User: What is the target, and where does the binder sit on it?

Expert: It is a YtkA-like domain-containing protein from Tumebacillus, possibly a single domain of it. The site consists mainly of strands, with a few loop residues, and the binder is a nanobody. Every structure here is a prediction, and binding is judged from those structures without any measurement.

User: These are the sequences, each numbered consecutively from its first residue, without an antibody numbering scheme.

Target: MKRMLWLIPALAALALTGCGSQKTEPLPAKPAVPTIVFATNPTPLHVNQEGSLTATVTVNTDPVKQATVEFEIWGDSDAANHEKLPAASDDNGHYSIKKTFAKADIYHVTIHTTTRDVHTMPTVEFQVAP

Starting nanobody: QVQLQESGGGLVQPGGSLRLSCAASGLTFSYYAMGWFRQAPGKEREFVAMISGSGSITDYADSVKGRFTISRDNGKNTVYLQMDSLKPEDTAVYYCAATPVSSSDMRPPSFYDSWGQGTQVTVSS

Here is the predicted structure of the unmutated complex.
Amino acid sequence: MKRMLWLIPALAALALTGCGSQKTEPLPAKPAVPTIVFATNPTPLHVNQEGSLTATVTVNTDPVKQATVEFEIWGDSDAANHEKLPAASDDNGHYSIKKTFAKADIYHVTIHTTTRDVHTMPTVEFQVAP
Amino acid sequence: QVQLQESGGGLVQPGGSLRLSCAASGLTFSYYAMGWFRQAPGKEREFVAMISGSGSITDYADSVKGRFTISRDNGKNTVYLQMDSLKPEDTAVYYCAATPVSSSDMRPPSFYDSWGQGTQVTVSS
């Protein structure tokens, strides 16, 4: 009498459907560009006093814990000389350095931020007061 | 306590110009980014323009770019919004705002700690 050979091909078809679903994963969404909030502590910084420079990196208010952040810093009175410093992660979306400035000035920082698939480098300003 | 006071609002015909001023006190003005926001009846408050503490960085909403110019005079503790080529859609209460925060995106109102009371701008024929 006819065996339900049957049921084995049906099970194989379900397995292929499962594999096919995995092969049809949606195209990667466009990478979200993070929001970067920059702060100094103290605000403003003061000459010859060590302070901290911190970038807080988020996407939709969620911390980006696995970024690479580098600060590119220059002052208005010495604009040709840029200093690049890697920031340390706290594993909670904050990326910081400690630094002492010898000259009061308006400074700029380009925050080179590389996430998994996104590189962004906003420039903001901060001040060092006497 | 930071205080902000807007002035220069009024009634103007389409295609006309106005200049808003915002006087600030109770702060070291050059340390603060300044923003202009507006709110039309029945709408949420929207970003118009911002300027950094030194004046070197500016941003504009797409709807006003090329028509509005933000500027500041740190000697007078004042930020300005020059509004040219005004349209009926520009009708709103305009608010001045201040923050010590720096961000890659200064458009969210939540970054601004201090707000003025607003000045009415009405563009109608």
């Amino acid at each position: 009498m006819k065996r339900m050979l049957w049921l084995i091909p049906a099970l194989a078809a379900l397995a292929l459907t499962g594999c096919g679903s995995q092969k049809t994963e949606p195209l990667p969404a466009k990478p979200a560009v993070p929001t970067i909030v920059f702060a100094t502590n103290p605000t403003p910084l003061h000459v010859n006093q060590e302070g901290s420079l911190t970038a807080t990196v988020t996407v939709n208010t969620d911390p980006v814990k696995q970024a690479t952040v580098e600060f590119e810093i220059w002052g208005d009175s010495d604009a040709a000389n840029h200093e690049k410093l890697p920031a340390a992660s706290d594993d909670n979306g904050h990326y910081s350095i400690k630094k002492t400035f010898a000259k009061a000035d308006i400074y700029h920082v380009t925050i080179h931020t590389t996430t998994r698939d996104v590189h962004t480098m906003p420039t903001v300003e901060f001040q060092v007061a006497p | 306590q930071v205080q902000l006071q807007e002035s220069g609002g009024g009634l103007v015909q389409p295609g006309g110009s106005l200049r808003l001023s915002c006087a600030a006190s109770g702060l070291t003005f050059s340390y603060y980014a300044m923003g202009w926001f507006r709110q039309a009846p029945g709408k949420e408050r929207e970003f118009v323009a911002m300027i950094s503490g030194s004046g070197s960085i500016t941003d504009y909403a797409d709807s006003v770019k090329g028509r509005f110019t933000i500027s500041r005079d740190n000697g007078k503790n004042t930020v300005y919004l020059q509004m040219d080529s005004l349209k009926p859609e520009d009708t709103a209460v305009y608010y001045c705002a201040a923050t010590p925060v720096s961000s890659s995106d200064m458009r969210p109102p939540s970054f601004y700690d201090s707000w003025g009371q607003g000045t009415q701008v009405t563009v109608s024929s």

The starting nanobody is the baseline, and each mutant is made from the best design so far. What happens with Gly53→Leu in CDR2 and Phe111→Asn in CDR3?

Expert: Predicted binding is essentially unchanged, so the baseline stays. Leu53 keeps glycine's backbone hydrogen bond to target Glu125 and adds packing on target Phe126, while binder Ile57 reaches target Thr123. However, Asn111 gives up the phenylalanine's contact with target Val37, and binder Ser30 loses its backbone hydrogen bond to target Gln127. Gains and losses may cancel.

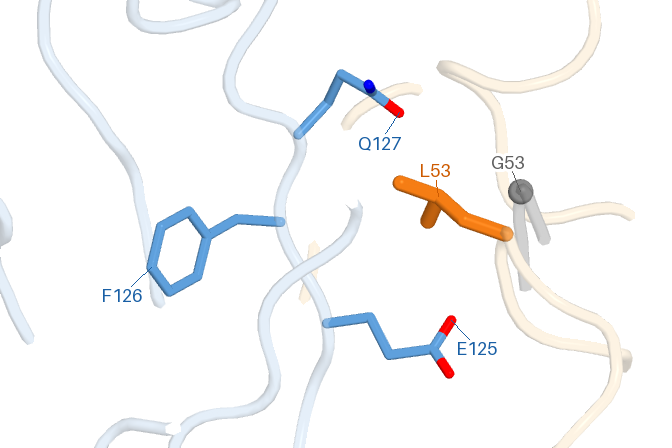
Gly53→Leu beside target Glu125, Phe126 and Gln127, with the old side chain gray, the new one orange and target residues blue. Each close-up shows one of several predicted models, with close polar atoms joined by dashes; some don't hold up in repeat predictions, and the text doesn't count them.

User: What about Ser30→Gly in CDR1 with Ser52→Gly in CDR2?

Expert: This mutant is predicted to bind far worse, and has no reliable docked structure. In the baseline, Ser30 bonds to target Gln127 through backbone, which glycine could in principle preserve. Ser52 packs against and hydrogen-bonds to target Glu125, and glycine has no side chain for that job. This makes position 52 the likelier culprit, though the pair cannot establish it.

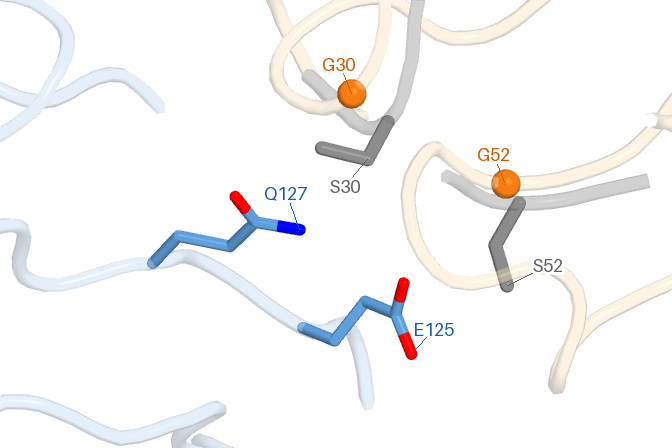
Ser30→Gly and Ser52→Gly with target Glu125 and Gln127.

User: And Ser52→Gly paired with Tyr31→Phe in CDR1?

Expert: Predicted binding is again sharply reduced, with the nanobody's placement uncertain. Tyr31 rests on target Pro44 and Gln127, and phenylalanine retains the ring for such packing. Suspicion therefore falls on the substitution both mutants share, which removes a hydroxyl next to target Glu125.

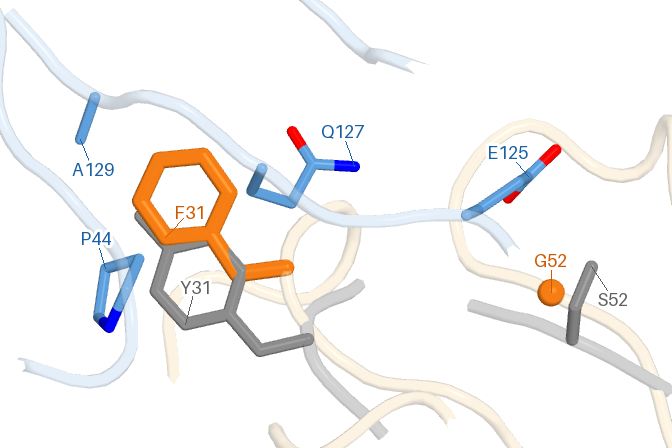
Tyr31→Phe and Ser52→Gly near target Pro44, Glu125 and Gln127.

User: How do Ser54→Phe in CDR2 and Ser104→Val in CDR3 fare?

Expert: The modelled interface deteriorates severely, and no dependable arrangement emerges. Ser54 touches target Ile106 and hydrogen-bonds to target Glu125 through both side chain and backbone. Ser104 pairs backbone to backbone with target Ile36, bonds to that backbone with its hydroxyl too, and packs on Ile36 and target Pro122. Both replacements trade a hydroxyl for hydrophobic bulk, and either could be responsible.

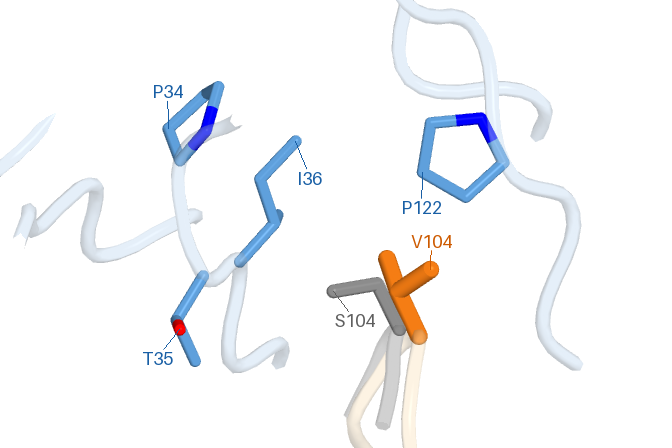
Ser104→Val among target Pro34, Thr35, Ile36 and Pro122.

User: What do Gly53→Tyr and Ser54→Thr, neighbours in CDR2, do?

Expert: They are predicted to impair binding greatly, leaving the docking unresolved. Both original residues hydrogen-bond to target Glu125. Threonine keeps a hydroxyl but adds a branch beside the backbone, and tyrosine introduces a large ring. Either might distort the loop around the glutamate.

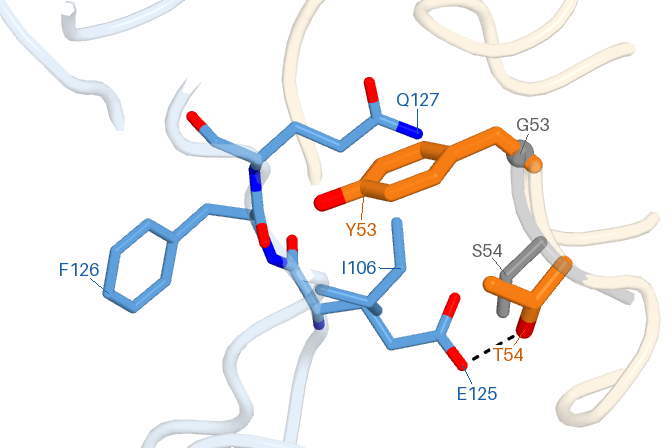
Gly53→Tyr and Ser54→Thr with target Ile106, Glu125, Phe126 and Gln127.

User: What about Ser103→Ile alone, in CDR3?

Expert: The modelled interaction gets much weaker, with no trustworthy placement. Ser103 hydrogen-bonds to the backbone of target Ile36 and lies against target Val37. Isoleucine might seem a good partner for valine, but it cannot make that side-chain bond and probably needs more room than the strand leaves.

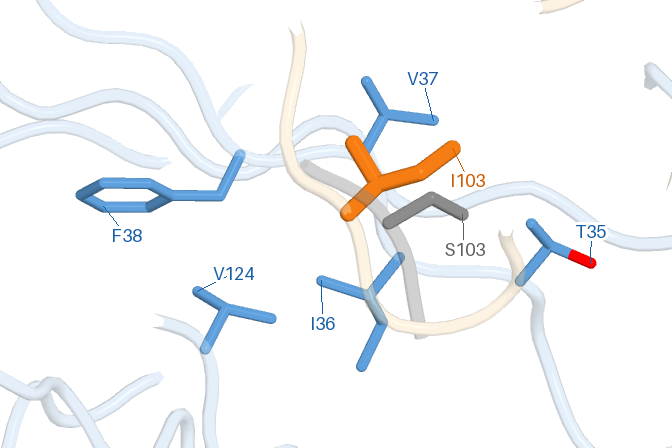
Ser103→Ile, laid onto the baseline's pose, beside target Ile36, Val37 and Phe38.

User: And Ser54→Lys by itself in CDR2?

Expert: It is predicted to bind much worse, and the model cannot settle on a complex. A positive charge near target Glu125 sounds attractive, but serine bonds to that glutamate at short range while touching target Ile106. Lysine's amine sits at the end of a long chain and probably cannot reproduce this geometry.

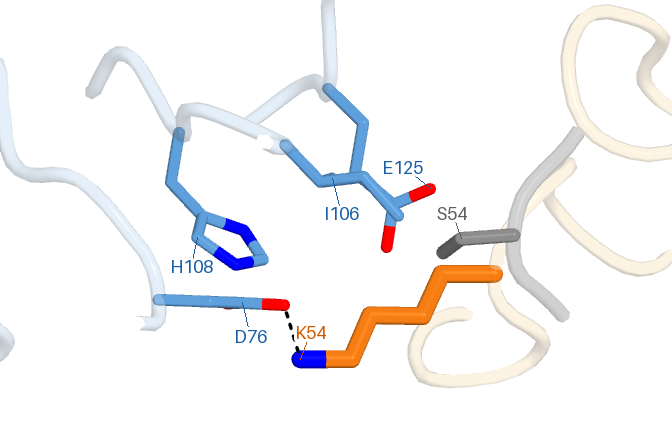
Ser54→Lys amid target Asp76, Ile106, His108 and Glu125.

User: What follows from Ser52→Lys in CDR2 with Ser102→Thr in CDR3?

Expert: Predicted binding is heavily reduced, and no convincing structure forms. Ser102 pairs its backbone with that of target Phe38, packs on target Val124 and hydrogen-bonds to the backbone of target Glu125. Threonine's branch might disturb this, or lysine might overshoot the close contact Ser52 makes with Glu125. The effects cannot be separated.

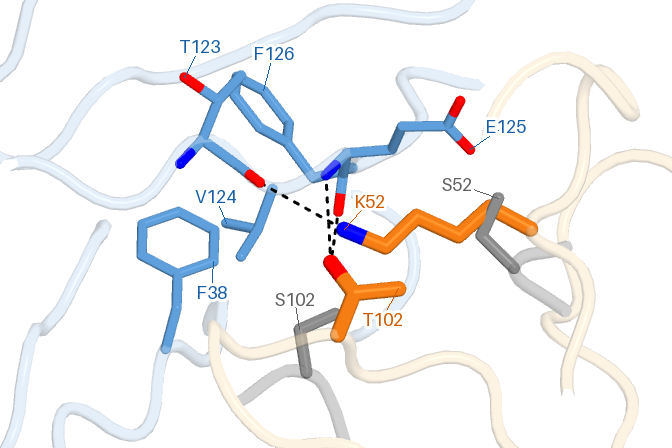
Ser52→Lys and Ser102→Thr near target Phe38, Val124 and Glu125.

User: How does Ser103→Asn in CDR3 compare?

Expert: The modelled interface deteriorates badly, again without a clear docking position. Asparagine can donate a hydrogen bond, so polarity alone is apparently insufficient. Serine's small size may be what lets it reach the backbone of target Ile36 while fitting against target Val37.

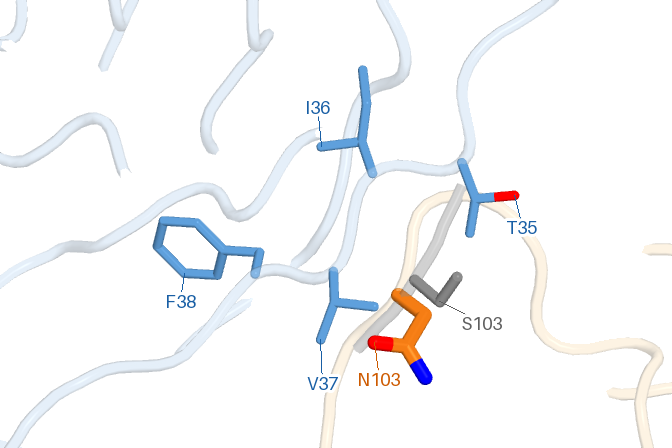
Ser103→Asn alongside target Thr35, Ile36, Val37 and Phe38.

User: What about Ser102→Ile with Asp105→Gly, both in CDR3?

Expert: The pair is predicted to impair binding severely, and the bound arrangement is uncertain. Isoleucine removes the hydroxyl that bonds to target Glu125 and puts a branched group near target Val124. Asp105 has no consistent target contact, but glycine could loosen the loop, so neither substitution can be blamed alone.

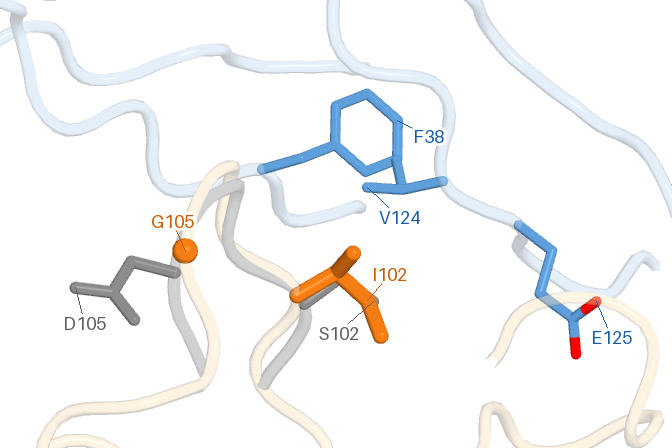
Ser102→Ile and Asp105→Gly with target Phe38, Val124 and Glu125.

User: What does Ser30→Tyr do in CDR1?

Expert: This mutant is predicted to bind worse, though the drop is less drastic. The tyrosine packs on target Ile106 and Gln127, but the backbone hydrogen bond to Gln127 disappears. Accommodating the ring may shift the loop at a cost the new packing does not repay.

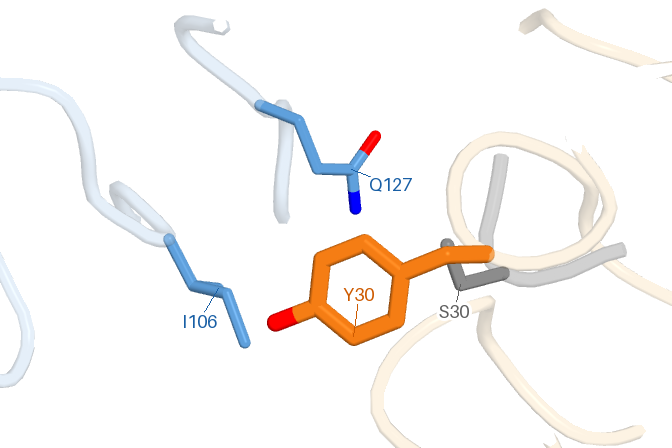
Ser30→Tyr beside target Ile106 and Gln127.

User: And Ser52→Gly on its own in CDR2?

Expert: The modelled interaction gets far weaker, with no reliable complex. Removing the side chain that packs on and bonds to target Glu125 is thus damaging by itself. It could account for both earlier pairs containing it, leaving the effects of Ser30→Gly and Tyr31→Phe unknown.

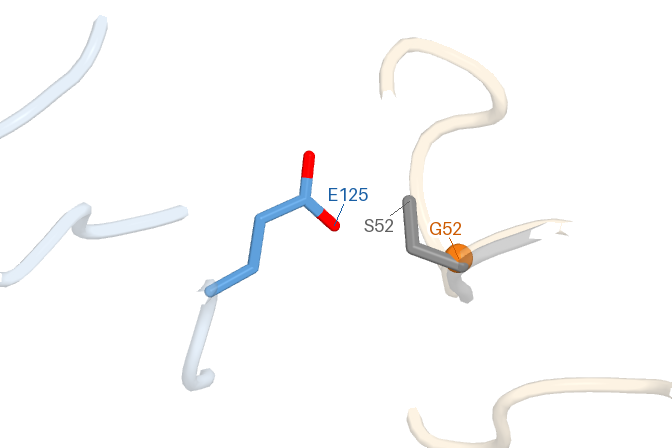
Ser52→Gly next to target Glu125.

User: What happens with Ile57→Arg in CDR2 and Ser104→Arg in CDR3?

Expert: Predicted binding is greatly reduced, and the nanobody finds no definite position. Ile57 packs on target Val124, while Ser104 fits against target Ile36 and Pro122 and bonds to the Ile36 backbone. Long, charged side chains plausibly suit neither of these nonpolar surroundings, although their separate costs are unknown.

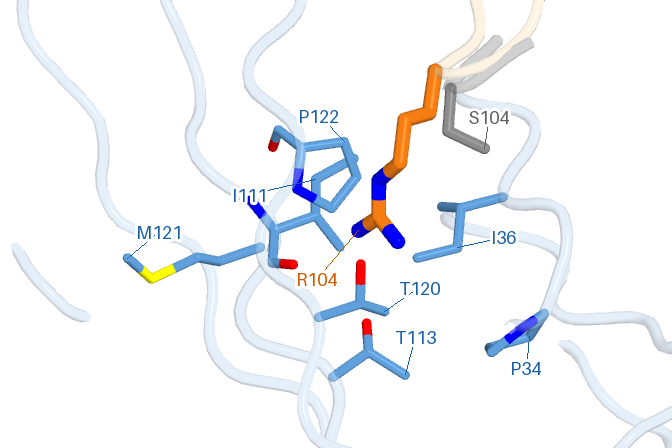
Ser104→Arg, superimposed on the baseline's pose, near target Pro34, Ile36, Met121 and Pro122.

User: And Ser103→Arg in CDR3?

Expert: It is predicted to bind far worse, with no credible docked structure. Hydrophobic, polar and charged replacements now give the same result here. All are larger than serine, which suggests limited space against target Ile36 and Val37.

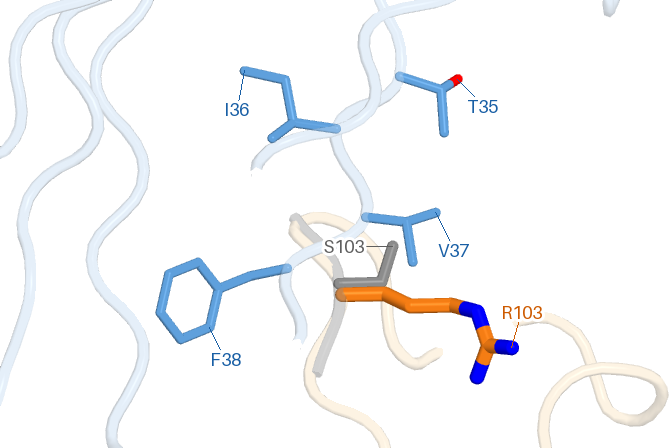
Ser103→Arg beside target Thr35, Ile36, Val37 and Phe38.

User: What about Ala33→Leu in CDR1 with Gly53→Leu in CDR2?

Expert: The modelled interface improves, and this mutant becomes the baseline. Leu53 retains the backbone hydrogen bond to target Glu125 and packs on Glu125 and target Phe126, although binder Ser30 again loses its bond to target Gln127. Position 33 has no steady target contact before or after, so any contribution is presumably indirect. Unlike the earlier Leu53 mutant, this one keeps binder Phe111, but neither leucine is tested alone, so the credit belongs to the pair.

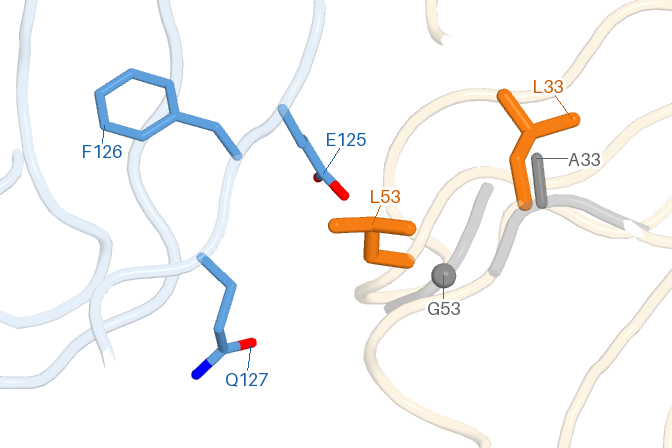
Ala33→Leu and Gly53→Leu with target Glu125, Phe126 and Gln127.

User: From that baseline, what does Leu53→Val do in CDR2?

Expert: The modelled interaction gets much weaker. The backbone hydrogen bond to target Glu125 survives, but the packing on Glu125 and target Phe126 is gone. Valine is shorter and branches closer to the backbone, so leucine's reach appears to matter in this design. Leu53 stays.

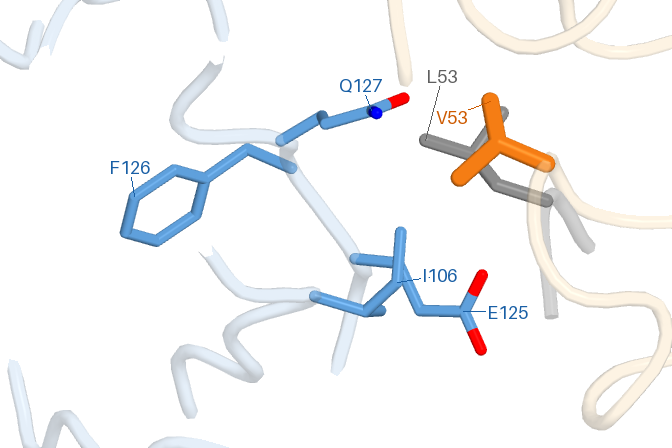
Leu53→Val among target Ile106, Glu125, Phe126 and Gln127.

User: And Ser102→Lys in CDR3?

Expert: Predicted binding is improved, and Lys102 joins the two leucines in the baseline. It keeps the backbone pairing with target Phe38 and the packing on target Val124, and adds packing on Phe38. No salt bridge appears, so the benefit may come from its unbranched hydrocarbon stem. Binder Ser103 meanwhile loses its contacts with target Ile36 and Val37, so those are dispensable in this design.

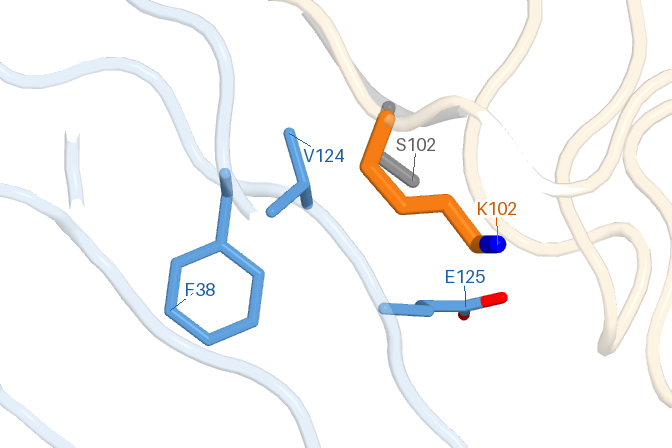
Ser102→Lys with target Phe38, Val124 and Glu125.

User: What about Ser52→Thr in CDR2?

Expert: It is predicted to impair binding, so Ser52 stays. Threonine still packs on and hydrogen-bonds to target Glu125. Binder Lys102 gains a contact with that glutamate while binder Ile57 loses one. These shifts do not clearly explain the decline, though the extra methyl group may crowd its surroundings.

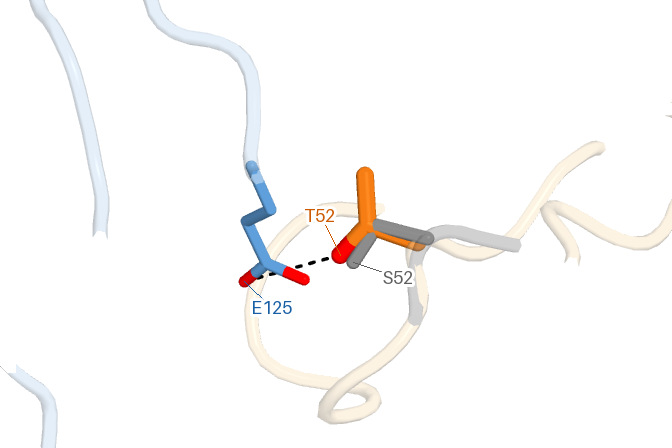
Ser52→Thr beside target Glu125.

User: Which design comes out best overall?

Expert: The one carrying Ala33→Leu, Gly53→Leu and Ser102→Lys. It is predicted to bind far better than the starting nanobody, and its interface is modelled with confidence.

Final nanobody: QVQLQESGGGLVQPGGSLRLSCAASGLTFSYYLMGWFRQAPGKEREFVAMISLSGSITDYADSVKGRFTISRDNGKNTVYLQMDSLKPEDTAVYYCAATPVKSSDMRPPSFYDSWGQGTQVTVSS

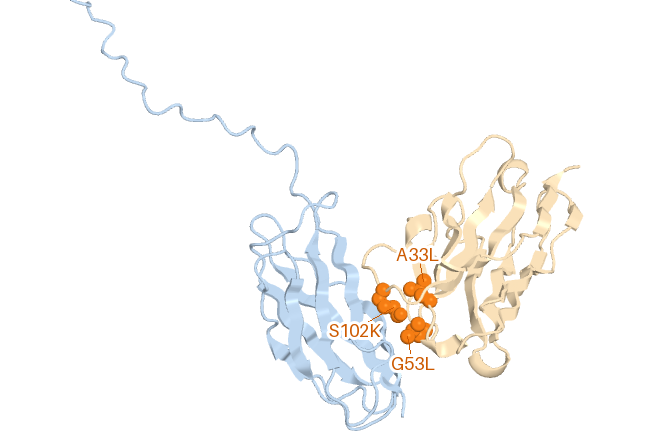
The final complex, with the target pale blue, the binder pale orange and side chains that differ from the start as orange spheres.

User: So what does this target want from a binder?

Expert: The predictions favor small hydroxyl side chains around target Glu125, supplied by binder Ser52, Ser54 and Ser56. Beside them, Leu53 reaches target Phe126, in a design that also carries Leu33, and Ile57 covers target Thr123, Val124 and Glu125.

In CDR3, they favor backbone pairing with target Phe38 and Ile36, through binder Lys102 and Ser104. Position 102 accepts a long, unbranched side chain lying on target Phe38 and Val124, while 103 is best left as serine. Aromatic rings complete the modelled interface, with binder Tyr31 on target Pro44 and Gln127, and binder Phe111 on target Val37.

The predictions argue against glycine or threonine at binder position 52, lysine at 54, valine at 53, tyrosine at 30 and larger residues at 103. Replacing Ser104 also looks risky, though that evidence comes only from paired substitutions. Added bulk is favored where it extends packing while preserving the hydrogen bonds to target Glu125 and the backbone pairing along the target's strand.